The target is a hydrogenase maturation protease from an Acidobacteriota bacterium, possibly just one domain of it: MNKSGLTQHDGKALLIGIGNEWRGDDGVGILAARMIREAMIESLTVIEQSGDGAQLMEAWQGAGKVIIIDAMQSGAAPGAFRLMNAGQSPLPANILKGSSHTFGLVEAIELSRALGTLPRELFVYGIEGKQFEIGSALSAEAVKAAETLVAEFQKNV

The starting binder is a 126-residue nanobody (VHH): QVQLVESGGGLVQAGGSLRLSCAVSGRTSSIWSLGWFRQAPGKEREFVAGIRWSSTVAYVADSAKGRFTISRDNAKNSVYLQMDSLKPEDTALYYCAAWTILPRIFGSPSRTEIYWGQGTQVTVSS

Folding the sequences together gives this model.
Amino acid sequence: MNKSGLTQHDGKALLIGIGNEWRGDDGVGILAARMIREAMIESLTVIEQSGDGAQLMEAWQGAGKVIIIDAMQSGAAPGAFRLMNAGQSPLPANILKGSSHTFGLVEAIELSRALGTLPRELFVYGIEGKQFEIGSALSAEAVKAAETLVAEFQKNV
Amino acid sequence: QVQLVESGGGLVQAGGSLRLSCAVSGRTSSIWSLGWFRQAPGKEREFVAGIRWSSTVAYVADSAKGRFTISRDNAKNSVYLQMDSLKPEDTALYYCAAWTILPRIFGSPSRTEIYWGQGTQVTVSS
């Protein structure tokens, strides 16, 4: 399994897009990760995950810096960004779609913190979604937010 | 444009098996994910299983976990849903659907579009 090799991080940040592309804007993290990977940013290793906590913990084992991109449903304007530093303090419960699993992103972070295995830097970009019905497409606002985020990463390499 | 044609539905006894096929044609390079959905009369459409086009990562809904397997044949541009240990509650119209990404046009963001097949009926008798 690719994530079993701690040395594969290579001094690069690990970017993980989280989501469920079959449920509307819950796919925005997956879209963003794909777009960032296609931008071929050498300082990043990019992967896609469902948000299952066990898979996340395996993926970020031994990583120094982790960046998560996930959808939000918080009441903010669709397409709005929120950057959260999960390495320093707990994430808000119930606003990130990756936390919809029984054991998801928030639980994986807190378990890793308790075990002393949490990456030193762990950041979460939340993108506010508009629509989350199963079988719906990504909204124009979510797609635009993903494209904006790609441009941000391209500038900062 | 992407076109999807489902086949393989039919009548089967509980405990039996069926294999659904989804033949994909047209602008397949625009596809990023493909999913199987189902809808029983009077119920909302539900997700059954999905697969990412650029990888073989697959997801199966809890109601089908351990019984259904999704797979892809790149040579035939086809996606399959192997359904084993079928139950009467699996009776539904099964749809294949493809998520596509359309390129940016003159300052507009890229858009996703969804293409749906016409569906294939699965009926599981007790």

The site on the target combines loop residues G19, E21, W22 and I134 to L138, helical residues I30, L31, R34, M35, E38, V143 and E147, and E48 on a strand. At the start, the binder's W32 lies against the target's E21, I30, L31, R34 and L138, while its S33, F37, F47, Y59 and W99 gather around the target's W22. Binder R52 forms salt bridges with target E21 and E48, and CDR3 reaches across to target L138 and E147.

All structures and binding outcomes here come from computation, and none has been measured. Numbering runs sequentially along each chain and follows no antibody scheme. Each round makes replacements in the baseline, the best binder so far, and is compared with it.

Round 1 is S33G/L34R in CDR1, and the variant's predicted grip on the target is far looser. In the baseline, binder S33 hydrogen-bonds to target E21 and touches W22, which the backbone of binder L34 also bonds to. The variant cannot be placed reliably, so there are no new contacts to read. Losing the hydroxyl could be responsible, as could adding a long, charged side chain next door. The starting design stays.

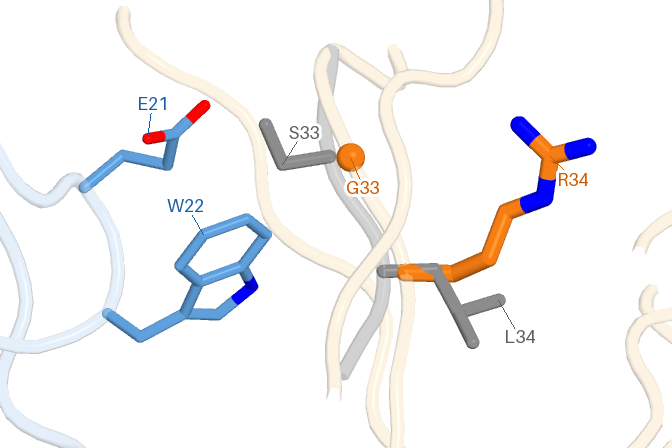
S33G/L34R overlaid on the baseline pose near target E21 and W22, with old side chains gray, new ones orange and target residues blue. In every panel, a dashed line is a polar contact in that particular model; some don't hold up in repeat predictions, and the text doesn't count them.

Round 2 tries G35A/S110Y, and the computed verdict is improved binding. In CDR1, alanine's methyl group rests against the target's W22, which glycine only grazed. In CDR3, Y110 gives up serine's side-chain hydrogen bond to target E147, keeps the backbone one, and lays its ring against target M35 and E147. The pose shifts, bringing binder A97 and I114 onto W22 as binder W32 loses some contacts. Either added nonpolar surface could explain the gain, and both replacements enter the baseline.

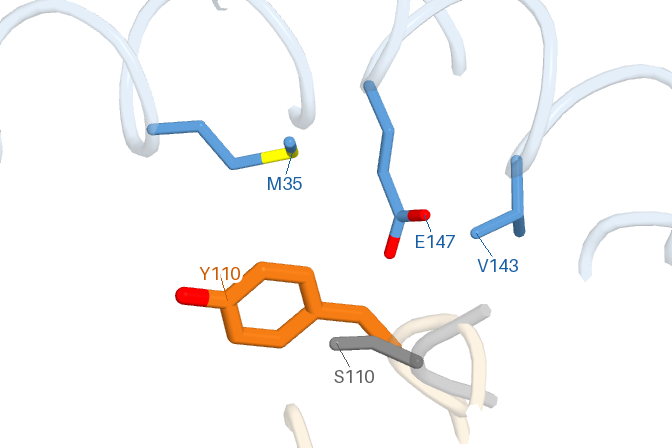
S110Y with target M35, V143 and E147.

Round 3 makes A35G/A97R, after which modelled binding is much weaker. Both alanines, in CDR1 and CDR3, were touching the target's W22. Glycine hardly reaches it, and arginine bonds to the backbone of target G135 instead. In the shifted pose, binder F37 also leaves W22. Stripping nonpolar contacts from around that ring is the likely problem, and the pair is dropped.

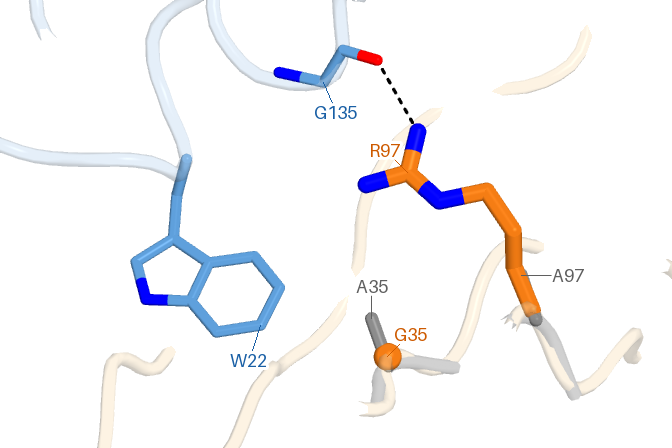
A35G/A97R near target W22 and G135, with the old binder overlaid on the new pose.

Round 4 puts S33D/L34R in place, and the binder is predicted to underperform the baseline badly, with no dependable pose. Binder S33 had been hydrogen-bonding to target E21 and R34, and an aspartate there would set one negative charge beside another. Binder L34 makes little target contact, but L34R is shared with round 1, so it is a suspect too. Neither replacement is kept.

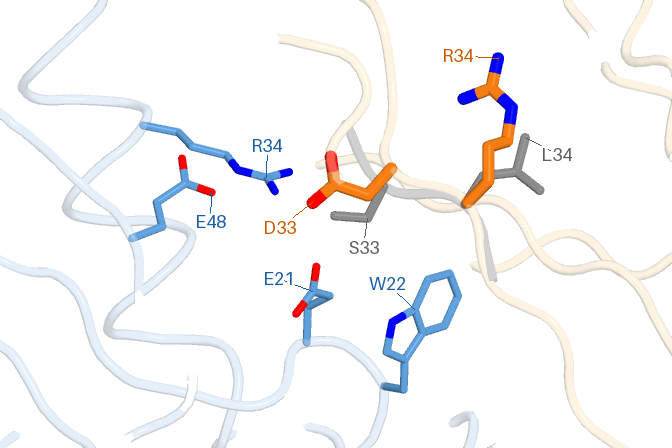
S33D/L34R overlaid on the baseline pose, with target E21, W22, R34 and E48.

Round 5 tests S33R alone, and its computed affinity is far lower than the baseline's. Arginine gains a salt bridge to target E21 and a bond to its backbone, replacing serine's hydrogen bonds. But the pose moves: binder F37 and A97 come off target W22, and binder W99 loses its bond to the E21 backbone. The position seems too tight for arginine, however attractive the charge pairing, so serine stays.

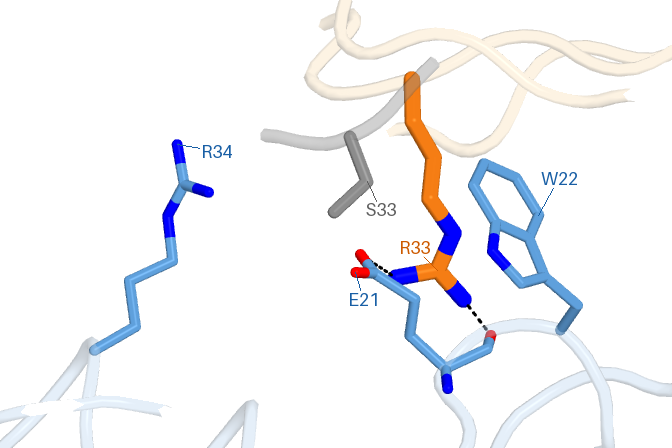
S33R with target E21, W22 and R34.

Round 6 is T112S in CDR3, and the modelled grip is tighter than before. Serine, like threonine, touches target L138 and hydrogen-bonds to its backbone. Elsewhere, binder W99 gains contact with L138 and binder F37 loses target I134. Removing a methyl group may let CDR3 settle more comfortably, though the contacts say little about why. T112S is carried forward.

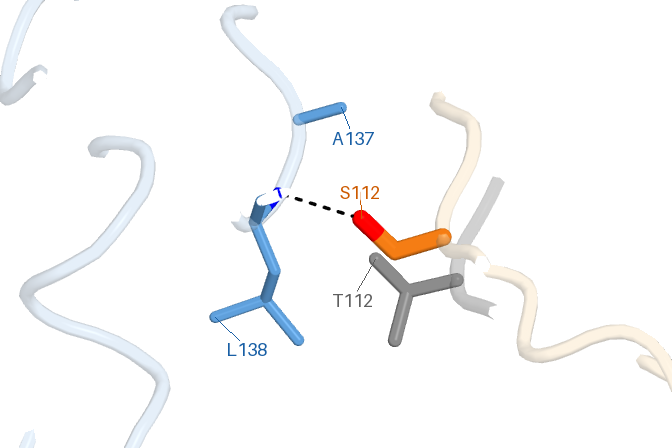
T112S with target A137 and L138.

Round 7 brings P109S, also in CDR3, and the predicted verdict is that binding holds about steady. Proline only brushed target V143 and E147, whereas serine hydrogen-bonds to E147. A bond at the edge of an interface competes with water and may be worth little. The baseline keeps its proline.

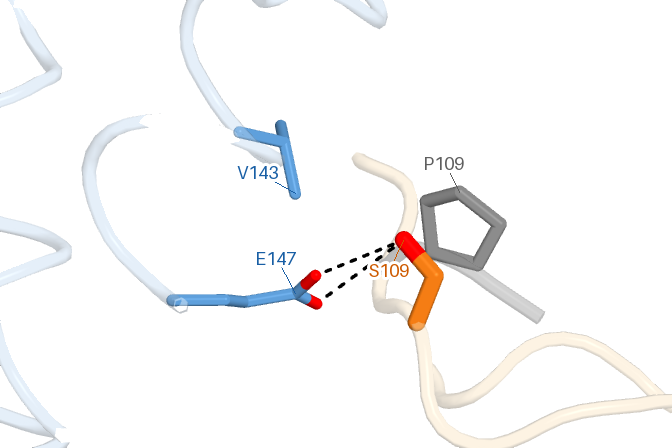
P109S with target V143 and E147.

Round 8 pairs A35G/P103Y, and computed binding is much weaker. Position 35 again loses nearly all contact with the target's W22, while CDR3 position 103 has no lasting target contact as either proline or tyrosine. Together with round 3, this points toward the alanine methyl, although losing proline could also alter the loop's shape. The baseline is unchanged.

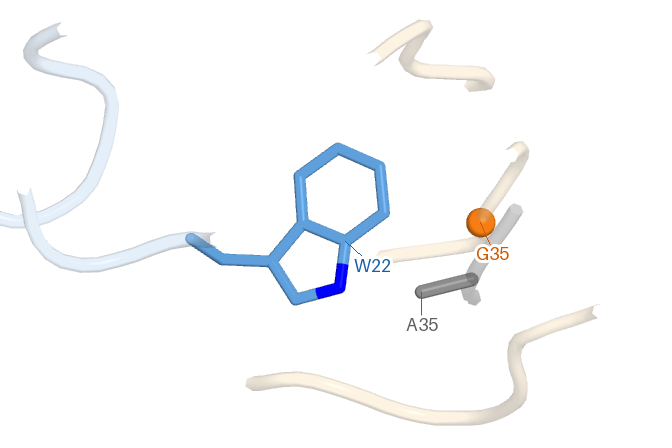
A35G beside target W22.

Round 9 installs W32F/W99H, and the binder is expected to outperform the baseline. F32 keeps tryptophan's contacts with target L31 and R34 and adds E21 and I30, at the cost of a backbone bond to R34. H99 lets go of target I30 but still bonds to the E21 backbone and touches E21, W22 and L138. Binder R104 also gains a salt bridge to target E147. Smaller rings may share this space more easily, but neither can be credited separately. Both join the baseline.

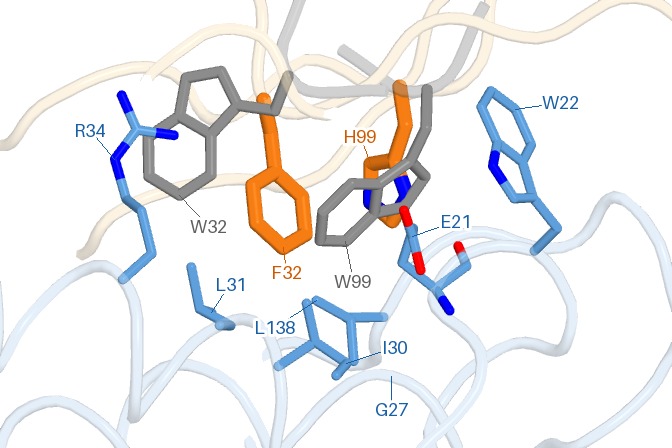
W32F/W99H with target E21, W22, I30, L31, R34 and L138.

Round 10 tries L34V/S112N, and predicted affinity is lower than the baseline's. Valine is as marginal a contact for target W22 as leucine was, and asparagine preserves serine's contact and backbone bond with target L138. The contacts do not explain the loss, and the pair is set aside.

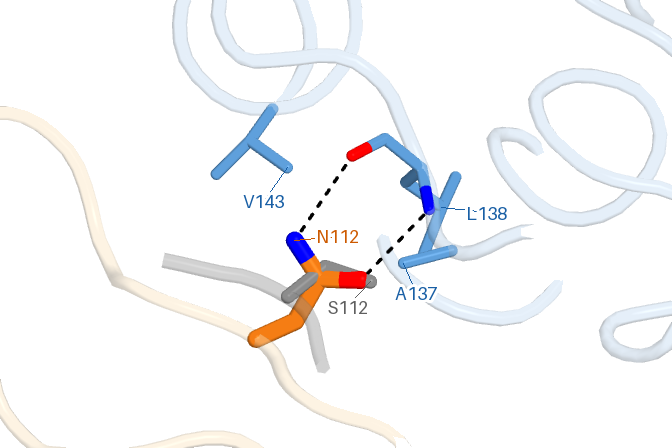
S112N with target A137, L138 and V143.

Round 11 is F32V/S55D, and its computed grip is looser. Valine only skims target E21 and R34, leaving I30 and L31 without the phenyl ring. In CDR2, S55 was just within reach of target E48, and aspartate makes no lasting contact. Binder R52 also loses its salt bridge to target E21. The missing ring is a plausible cause, though an added negative charge near E48 could contribute. Neither is retained.

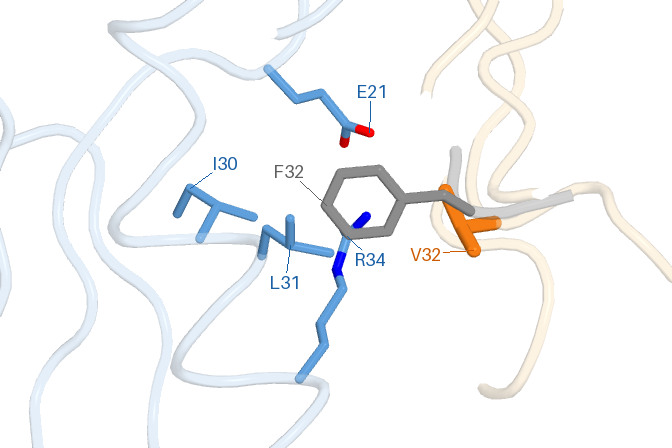
F32V with target E21, I30, L31 and R34.

Round 12 makes S54D/S112G, and the modelled verdict is essentially no change in binding. In CDR2, D54 turns a faint contact into a salt bridge with target R34, but also sits near the like charge of target E38. G112 loses serine's side-chain contact yet still bonds to target L138, backbone to backbone. Gains and losses may cancel, or both replacements may be neutral. The baseline stands.

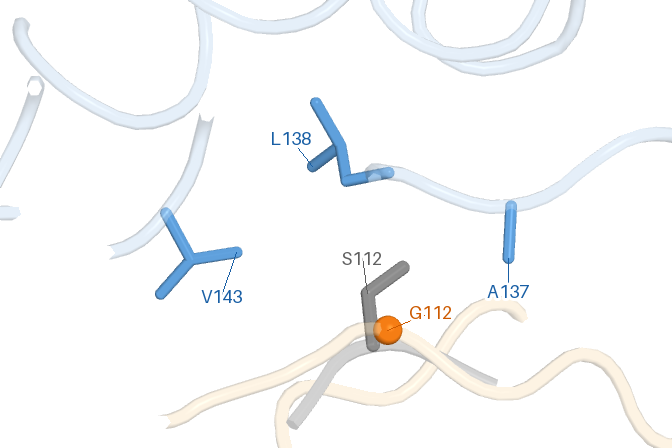
S112G with target A137, L138 and V143.

Round 13 tests S33P/E113V, and binding is predicted to be far weaker. Proline still touches target E21 and W22 but cannot donate serine's hydrogen bond to E21, and neighboring binder F32 loses target E21, I30 and L31. CDR3 position 113 remains on the fringe of target A137 with either side chain. The damage appears to lie in CDR1, and both replacements are discarded.

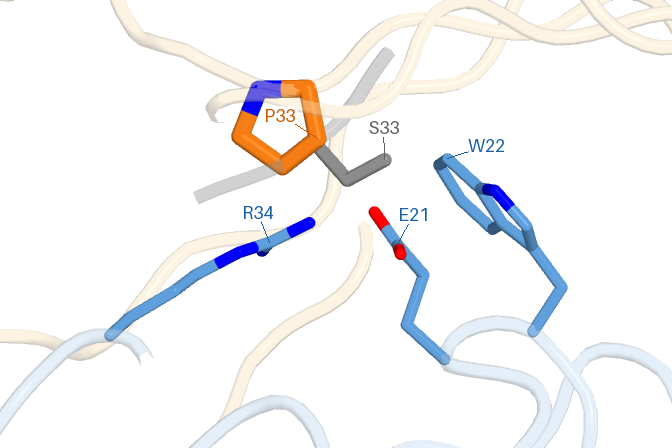
S33P with target E21, W22 and R34.

Round 14 puts A97Y in place, and the binder is computed to underperform the baseline. Tyrosine keeps alanine's contact with target W22 and extends to G135. However, binder F37 loses W22, and binder S33 and Y59 lose their hydrogen bonds to target E21, with S33 switching to its backbone. The large ring probably crowds out its neighbors, as arginine may have in round 3. Alanine stays.

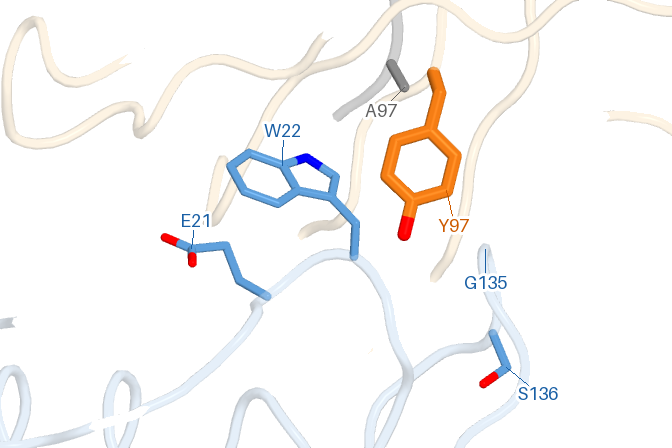
A97Y with target E21, W22, G135 and S136.

Round 15 introduces H99E/S112Y, whose expected affinity is far lower than the baseline's. No trustworthy pose emerges, so only the old contacts can guide us. Glutamate would put a negative charge where histidine meets target E21, and tyrosine would add considerable bulk where serine lies against target L138. Either could disrupt the interface, and neither is kept.

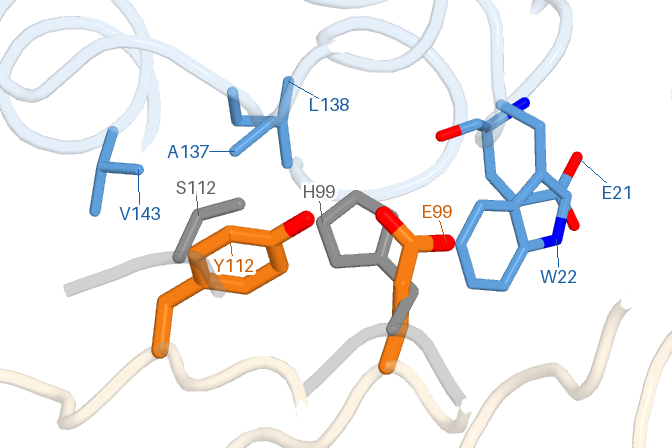
H99E/S112Y with target E21, W22, A137, L138 and V143.

Round 16 is S33P by itself, and the predicted grip is far looser. Once more the hydrogen bond to target E21 disappears and binder F32 comes away from target E21, I30 and L31. Proline alone is therefore enough to account for round 13, perhaps because it both removes the hydroxyl and constrains the CDR1 backbone. The baseline keeps S33.

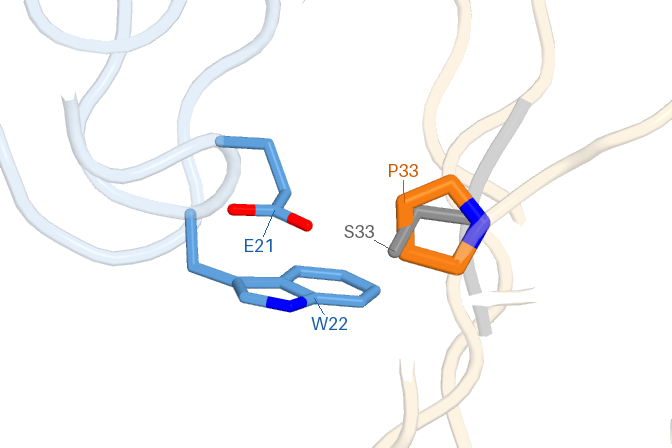
S33P with target E21 and W22.

Round 17 tries F32S/H99N, and the computed verdict is greatly worsened binding. Serine retains only a trace of phenylalanine's contact with target E21 and R34, and none with I30 or L31. Asparagine keeps the bond to the target's E21 backbone and the contact with W22, but loses L138. Binder Y59 also loses its hydrogen bonds to both E21 and W22. Preserving the backbone bond apparently cannot make up for removing both rings, and the pair is dropped.

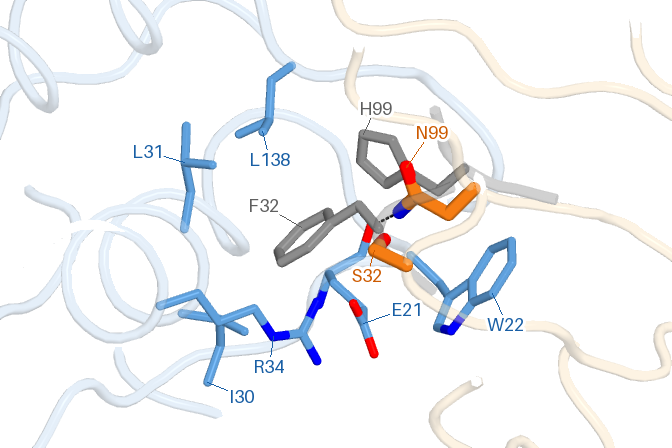
F32S/H99N with target E21, W22, I30, L31, R34 and L138.

The best design overall is the baseline from round 9, carrying W32F/G35A/W99H/S110Y/T112S. It is predicted to bind far better than the starting nanobody, with a confidently modelled interface: QVQLVESGGGLVQAGGSLRLSCAVSGRTSSIFSLAWFRQAPGKEREFVAGIRWSSTVAYVADSAKGRFTISRDNAKNSVYLQMDSLKPEDTALYYCAAHTILPRIFGSPYRSEIYWGQGTQVTVSS

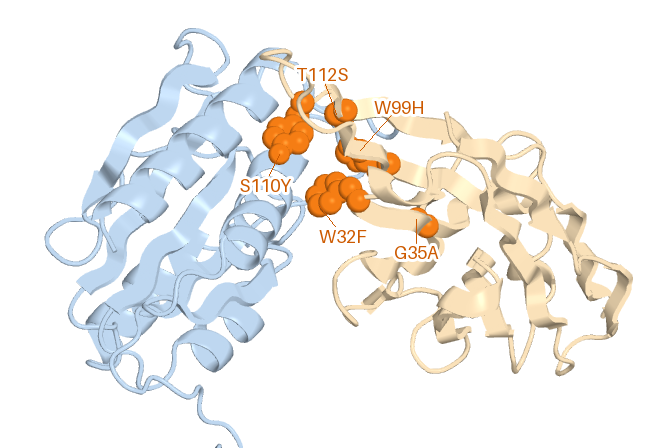
The whole final complex, with the target pale blue, the binder pale orange and side chains that differ from the start shown as orange spheres.

For this target, the predictions favor a close fit around its E21 and W22. The binder surrounds W22 with aromatic F37, F47, Y59 and H99, along with A35, A97 and I114. Alanine is preferred at both 35 and 97: variants with glycine at 35 or a large residue at 97 all fare worse. Target E21 takes hydrogen bonds from binder S33 and Y59, a backbone bond from H99, and a salt bridge from R52, which also pairs with target E48. Position 33 appears to need serine's small size and hydroxyl, since arginine and proline each cost a great deal on their own.

Beyond that center, the models favor an aromatic ring at binder 32 to cover target I30, L31 and R34, with phenylalanine there and histidine at 99 the best combination tried. A small residue at binder 112 suits the bond to the target's L138 backbone, with serine ahead of threonine. Binder Y110, supported only in combination with A35, covers target M35 and E147, and binder R104 pairs with E147.

Avoid shrinking binder 32 to valine or serine, and be wary of arginine at binder 34, acidic residues at 33 or 99, and tyrosine at 112, though all of these were tried only alongside another replacement. New polar contacts at the rim, from binder 54 or 109, bring no predicted gain in the variants tried, so the fit around the target's E21 and W22 should come first.